Redesigning a minibinder against a SufE family protein

The target is a SufE family protein from the Cyanobacteriota/Melainabacteria group.

Target sequence: MTHSTDQIQAAIVETFKTLPDWDSRYKHIIQLGKQLPNMADADKTADNIVKGCQSQVWMTASLNDDGTITFIADSDAVIVRGLISLILRLYSGQTPQTILETRPSFIDDIEMTQHISAQRSNGLHAMIKQIQFYAIAYKMKLEQGL

Starting minibinder: METFAEGFLRVARSFNLSQARLWVEVEKEIGAEGMVKTFVEVGVVPEENREEAIELVKEKAEEHKKRLEAAQ

The predicted pose of the binder on its target:
Amino acid sequence: MTHSTDQIQAAIVETFKTLPDWDSRYKHIIQLGKQLPNMADADKTADNIVKGCQSQVWMTASLNDDGTITFIADSDAVIVRGLISLILRLYSGQTPQTILETRPSFIDDIEMTQHISAQRSNGLHAMIKQIQFYAIAYKMKLEQGL
Amino acid sequence: METFAEGFLRVARSFNLSQARLWVEVEKEIGAEGMVKTFVEVGVVPEENREEAIELVKEKAEEHKKRLEAAQ
Repeated sequence: MTHSTDQIQAAIVETFKTLPDWDSRYKHIIQLGKQLPNMADADKTADNIVKGCQSQVWMTASLNDDGTITFIADSDAVIVRGLISLILRLYSGQTPQTILETRPSFIDDIEMTQHISAQRSNGLHAMIKQIQFYAIAYKMKLEQGL
Repeated sequence: METFAEGFLRVARSFNLSQARLWVEVEKEIGAEGMVKTFVEVGVVPEENREEAIELVKEKAEEHKKRLEAAQ
């Protein structure tokens, strides 16, 4: 089921605002990480590493027949898997144009970067930049009928 | 303060091999001018840097080709 990106971000923010403190929010992120589907071992390769992440993060992207992009990602750290879950909830299944138009405002709205390490914040931004790269590349392919 | 060219080259150097492969594929199919047209449209390349970006895209496509060959 696909909601607008505004609806998706509002739902994320609402969930986090019902949690009374950052310890509860952190535990929620851990729970999301436990629920993230595992990436196939064959895709956990050096080719798919997200550079700029201190933990090992892998990401693949595929262009669907309907012009949306499916992202799959994984990490060896459960908290990073939780961050991945939130990022993919927003961006996976969207068109290139929607991805490029969508600021991930929920990150600021739940004060994520104030409560995670600088390394994890840099890794979060690296994942978003890689998603943007794929969105741009697939936008180019769609516009040229590739 | 980082120049446009320095920032562009820094980002392109950070690509993993899957990104590098896709860059080379797209450049081969639509050309550097086509890629930069989209980069300008989406706001990642300022219009005043269009011509410089075209040359940088060509240069990076060649570097990525060498990376991909070396990785085989």

All structures and binding outcomes here are computed predictions, and none has been measured.

Does Phe39Leu make this a better or a worse binder? A better one, by prediction. In the binder's third helix, Phe39 rests against the target's Ile136 and Met140, while leucine touches only Met140. Losing a contact doesn't explain a gain, though the smaller, flexible side chain may settle more easily beside the methionine. This design becomes the running best.

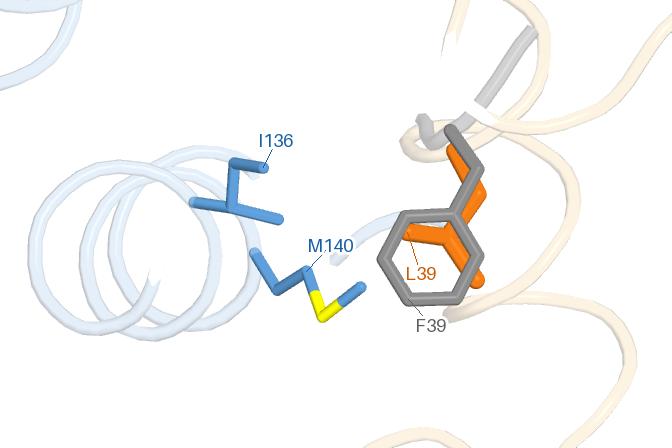
Phe39Leu beside the target's Ile136 and Met140, with the old side chain gray, the new one orange and target residues blue. Each close-up shows one of several predicted models, with close polar atoms joined by dashes; only those that persist from model to model count as bonds in the text.

Does Glu41Trp do anything to binding at all? Not really, as predicted binding stays about level. Glu41, also in the third helix, sits near the like charge of the target's Glu143. With tryptophan the binder adopts a different pose, in which the new residue lies against the target's Thr60 and Tyr134 and hydrogen bonds to the backbone of Ala61. Because the pose changes, this says little about simply relieving the repulsion. Glu41 stays.

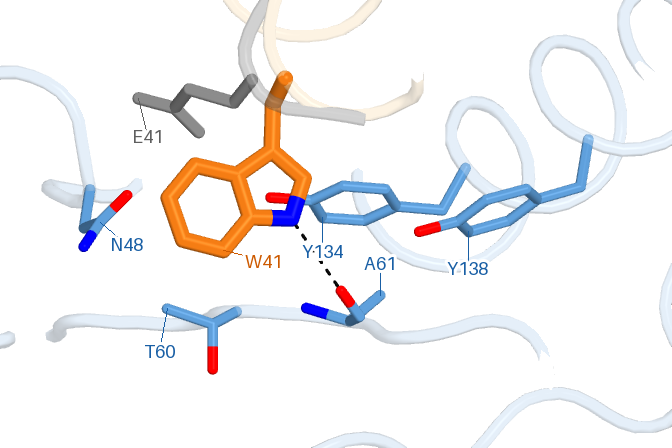
Glu41Trp with the earlier binder overlaid on this design's pose, showing the target's Thr60, Ala61 and Tyr134.

Does Ser14Asp help or harm? Neither, according to the prediction. Ser14, in the binder's first helix, only grazes the target's Lys51. Aspartate could in principle pair with that lysine, but it stays just as marginal, and the binder's neighboring Phe15 loses its backbone hydrogen bond to Lys51. The running best is unchanged.

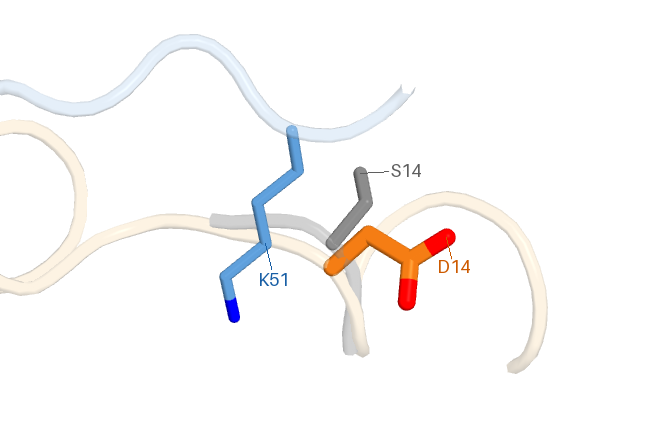
Ser14Asp near the target's Lys51.

Is the binder better or worse with Asn16Leu/Val42Met? It is predicted to be far worse. Asn16, in the loop between the binder's first two helices, hydrogen bonds to the backbone of the target's Asp47 and Ile49. Val42, in the third helix, nestles against the target's Ile136 and Lys139. With both replaced, the model finds no reliable placement for the binder. Leucine's side chain cannot make those hydrogen bonds and methionine may crowd its site, so either could be responsible. Neither is kept.

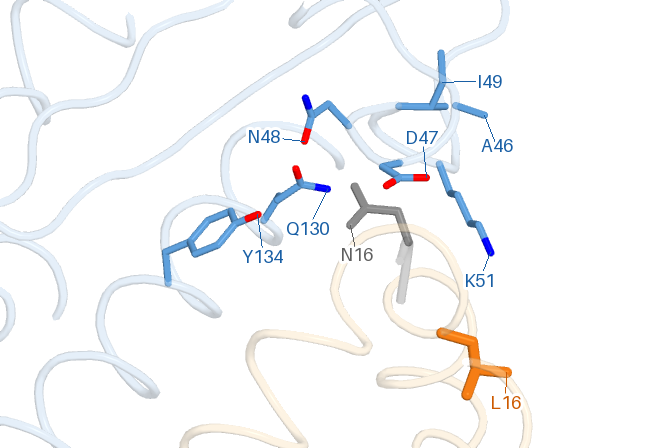
Asn16Leu overlaid on the earlier design's pose, near the target's Asp47, Asn48, Ile49 and Lys51.

Does Arg13Asp/Phe15Glu affect binding? Yes, it weakens predicted binding. Arg13, in the first helix, just brushes the target's Lys51, and aspartate makes no lasting contact. Phe15, in the loop, lies against the target's Phe133. Glutamate keeps the backbone hydrogen bond to Lys51 but leans on that lysine instead of Phe133. Elsewhere, the binder's Gln19 gains the target's Tyr134 and Val42 loses Ile136. Giving up the aromatic contact is a plausible cost, though the replacements can't be judged separately. The pair is dropped.

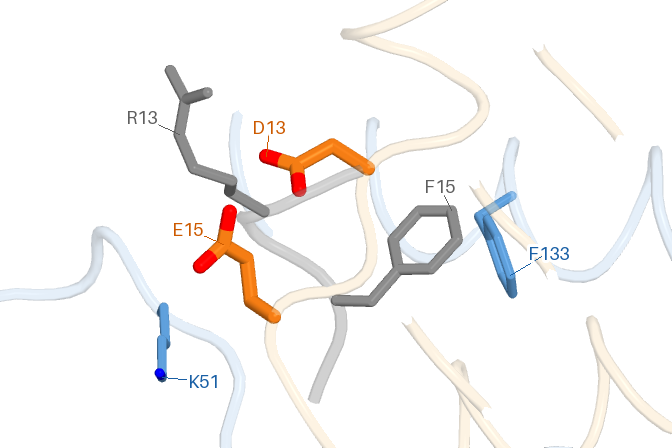
Arg13Asp/Phe15Glu with the target's Lys51 and Phe133.

Does Phe15Thr alone help or harm? It harms modelled binding. Threonine retains both the backbone bond to the target's Lys51 and the contact with Phe133, and the binder's Gln19 again reaches Tyr134. The contacts therefore don't account for the decline. Perhaps a large aromatic ring covers Phe133, or supports the binder's loop, better than a small polar group can. Phe15 remains.

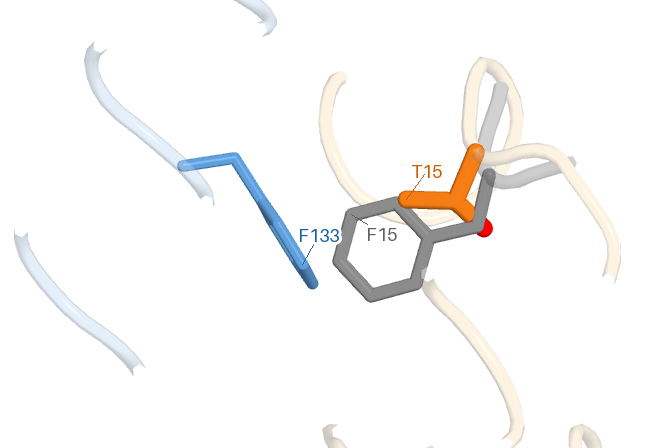
Phe15Thr beside the target's Phe133.

Would Met35Phe/Thr38Glu give a better or a worse binder? A much worse one, the model says. Both third-helix residues normally touch the target's Met140, and Thr38 also meets Lys139 and hydrogen bonds to Glu143. The binder now shifts to another pose, with Phe35 on the target's Phe133 and Ile136, and Glu38 on Phe133. In the original arrangement, the ring might be too bulky and the glutamate might repel Glu143, but this design can't tell those causes apart. It is set aside.

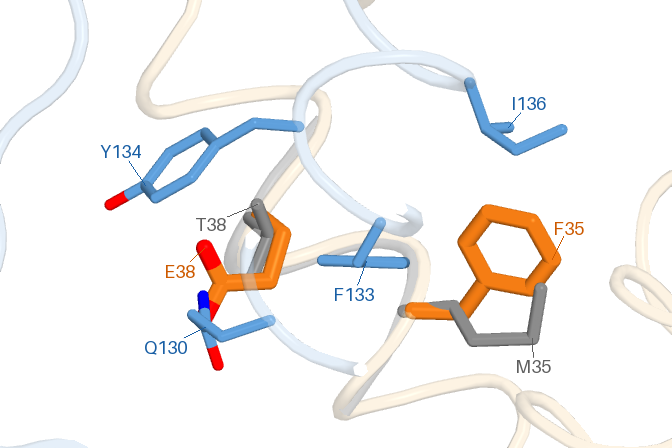
Met35Phe/Thr38Glu with the earlier binder overlaid on this design's pose, showing the target's Phe133 and Ile136.

Does Gln19Lys make any difference? Yes, predicted binding falls sharply. Gln19, early in the second helix, lies against the target's Gln130 and Phe133, and lysine touches the same residues. With the partners unchanged, the explanation is uncertain. A charged group may be costly to tuck in here, where a neutral amide is comfortable. The running best keeps glutamine.

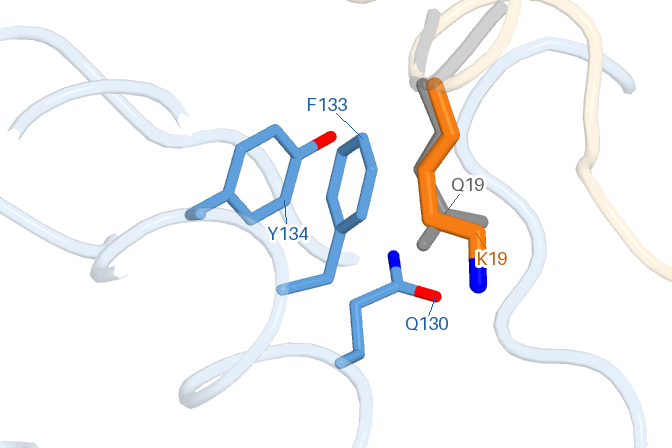
Gln19Lys among the target's Gln130, Phe133 and Tyr134.

Does Thr38Gln help or harm? It does considerable harm to computed binding. Locally, glutamine looks reasonable: it keeps threonine's contact with the target's Met140 and hydrogen bond to Glu143, and it now bonds to Lys139 as well. Farther away, however, the binder's Val42 loses Ile136, Gln19 trades Phe133 for Tyr134, and Val11 comes to touch Phe133. The longer side chain may nudge the binder out of its fit, which could apply to Glu38 too. An added hydrogen bond is no guarantee of improvement, and Thr38 stays.

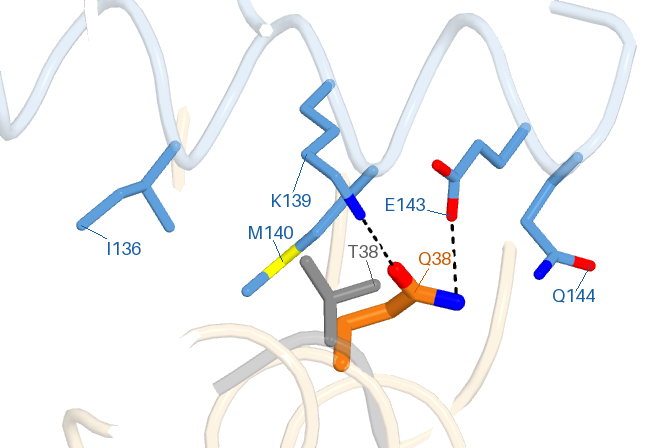
Thr38Gln with the target's Lys139, Met140 and Glu143.

Is Asn16Gly/Ile30Leu a change for better or worse? For much worse, by prediction. At the end of the second helix, Leu30 meets the target's Met140 and Gln144 just as isoleucine does. In the loop, glycine gives up asparagine's hydrogen bonds to the backbone of Asp47 and Ile49, and only skims Asp47 and Lys51. That makes position 16 the likelier cause, although neither replacement is tested alone. Both are discarded.

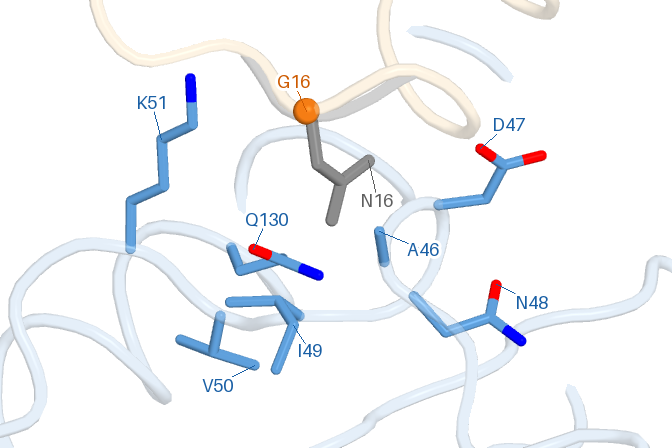
Asn16Gly near the target's Asp47, Asn48, Ile49 and Lys51.

Does Asn16Tyr/Gln19Tyr do anything to binding? Yes, it is expected to weaken it greatly. The model cannot place this binder with confidence, so there are no trustworthy new contacts to read. Large rings replace the amide that bonds to the target's Asp47 and Ile49 and the amide that rests on Gln130 and Phe133. Lost hydrogen bonds, crowding or both could be at work. The running best stands.

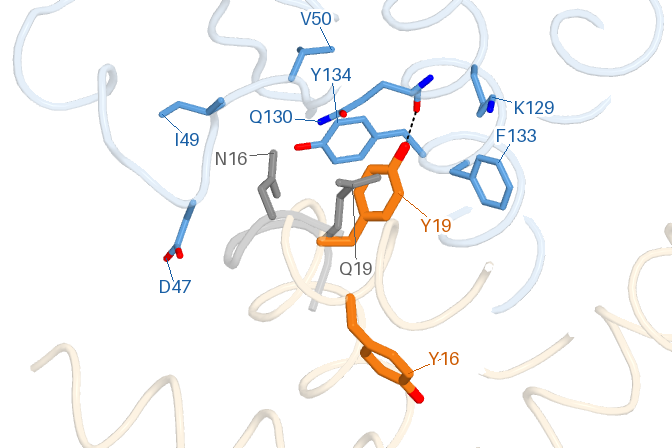
Asn16Tyr/Gln19Tyr with the target's Asp47, Ile49, Gln130 and Phe133.

Does Phe15Glu/Val42Gln help or harm? It harms predicted binding badly. Glu15 loses both the target's Phe133 and the backbone bond to Lys51, which it now hardly reaches. Gln42 keeps Lys139 but loses Ile136. The binder's Asn16 also gives up its bond to the backbone of Asp47, while Gln19 gains Tyr134. Polar side chains replacing hydrophobic ones seem to loosen separate parts of the interface, though each one's share is unknown. Neither carries forward.

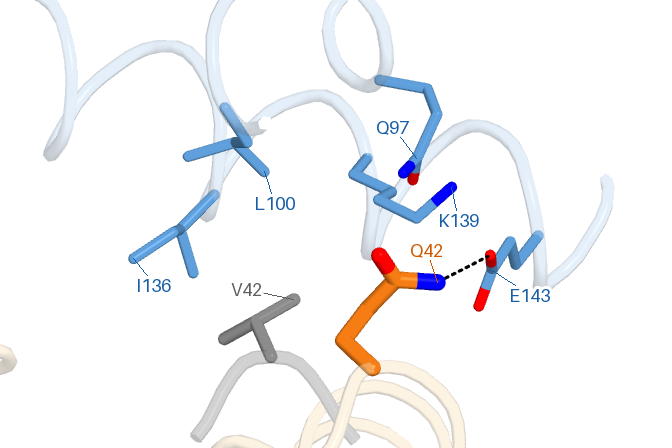
Val42Gln near the target's Ile136 and Lys139.

Does Phe15Leu/Gln19Glu make a better or a worse binder? A worse one, in the model. Leucine preserves the loop's contacts with the target's Lys51 and Phe133. Glu19 keeps Gln130 and Phe133, adds Tyr134 and hydrogen bonds to Gln130. These contacts alone wouldn't suggest a loss. The result fits a preference for a ring at 15, a neutral residue at 19, or both, and the pair is not kept.

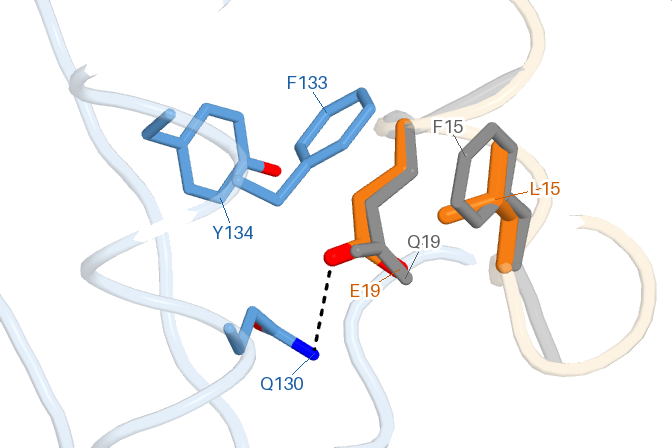
Phe15Leu/Gln19Glu beside the target's Gln130, Phe133 and Tyr134.

Does Val26Leu/Gly34Thr affect binding? Yes, it strengthens predicted binding. Val26, in the second helix, touches the target's Met140 and Lys141, while the longer leucine sits on Ala137 and Met140. Gly34, in the third helix, has no consistent partner, but threonine reaches the target's Gln144. Both may fill spare room along the target's helix, and neither can take the credit alone. This design becomes the running best.

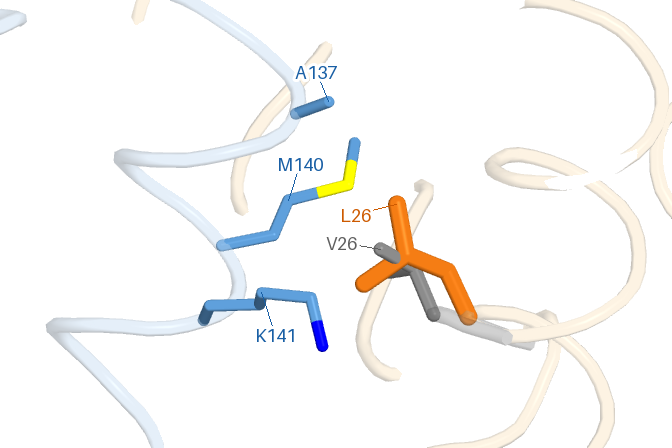
Val26Leu with the target's Ala137, Met140 and Lys141.

Does Thr34Arg help or harm? Neither, really, as computed binding is comparable. Arginine hydrogen bonds to the target's Gln144 where threonine simply rests against it, but the binder's Glu29 loses its salt bridge to Lys141. The gain and loss may offset each other. Thr34 is retained.

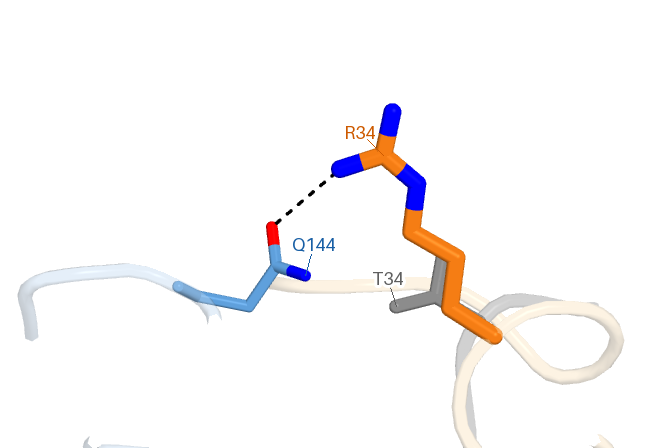
Thr34Arg beside the target's Gln144.

Is the binder better or worse with Leu9Lys? Better, by prediction. Neither leucine nor lysine at this first-helix position makes sustained contact with the target, so the contacts offer no explanation. Lysine might suit the binder's own surface or stabilize its helix. This design becomes the running best.

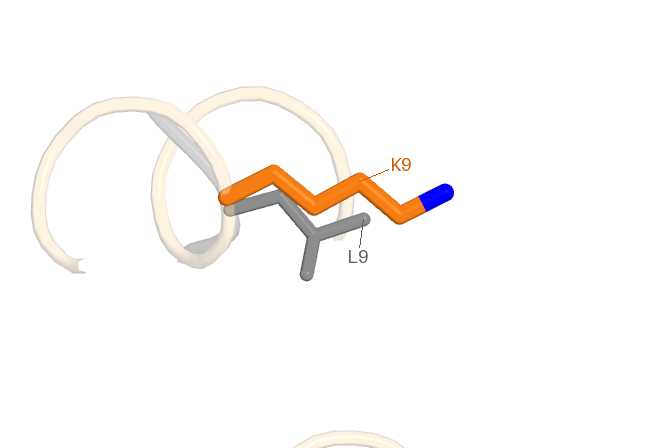
Leu9Lys, with no target residue near enough to be drawn.

The best design overall carries Leu9Lys/Val26Leu/Gly34Thr/Phe39Leu. It is predicted to bind far better than the starting minibinder, and its interface is modelled with confidence.

Final sequence: METFAEGFKRVARSFNLSQARLWVELEKEIGAETMVKTLVEVGVVPEENREEAIELVKEKAEEHKKRLEAAQ

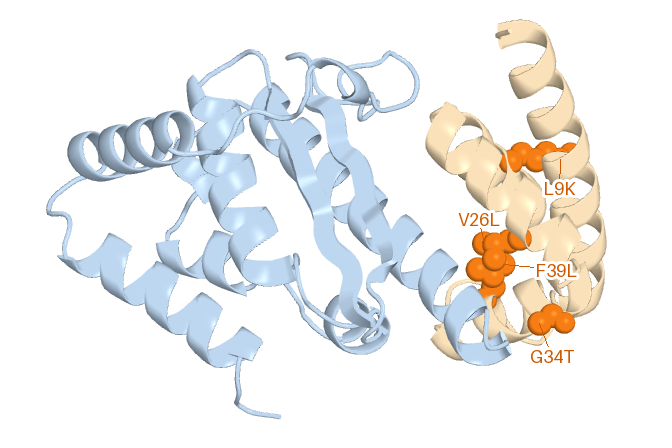
The whole final complex, with the target pale blue, the binder pale orange and the side chains that differ from the start as orange spheres.

So what does this target want? The predictions favor a binder that grips both the target's loop from Asp47 to Lys51 and its helix from Gln130 to Gln144. At the loop, they favor small polar side chains with well-placed hydrogen bonds: the binder's Asn16 to the backbone of Asp47 and Ile49, and Ser18 to Asp47 and Asn48, with Arg21 adding a salt bridge to Asp47. Every design replacing Asn16 is predicted to be far worse, though each includes another replacement. Around the target's Phe133, the favored residues are aromatic Phe15 and neutral Gln19.

Along the target's helix, the predictions favor mostly aliphatic packing. The binder's Leu22 covers Phe133, Tyr134, Ala137 and Tyr138, while Leu26, Ile30, Met35 and Leu39 gather around Met140. Compact Thr38 and Val42 sit by Lys139, with Thr38 bonding to Glu143 and Val42 touching Ile136. Glu25 and Glu29 pair with the target's Lys141, and position 34 accepts threonine or arginine beside Gln144. Positions 18, 21, 22, 25 and 29 are never varied, so their roles rest on the modelled structure alone.

The predictions argue against losing the ring at 15 or the amide at 16, placing a charge at 19, and lengthening the side chain at 38 or, less certainly, at 42. They also reward attention to the rest of the binder, where lysine at 9 improves computed binding with no steady contact to the target.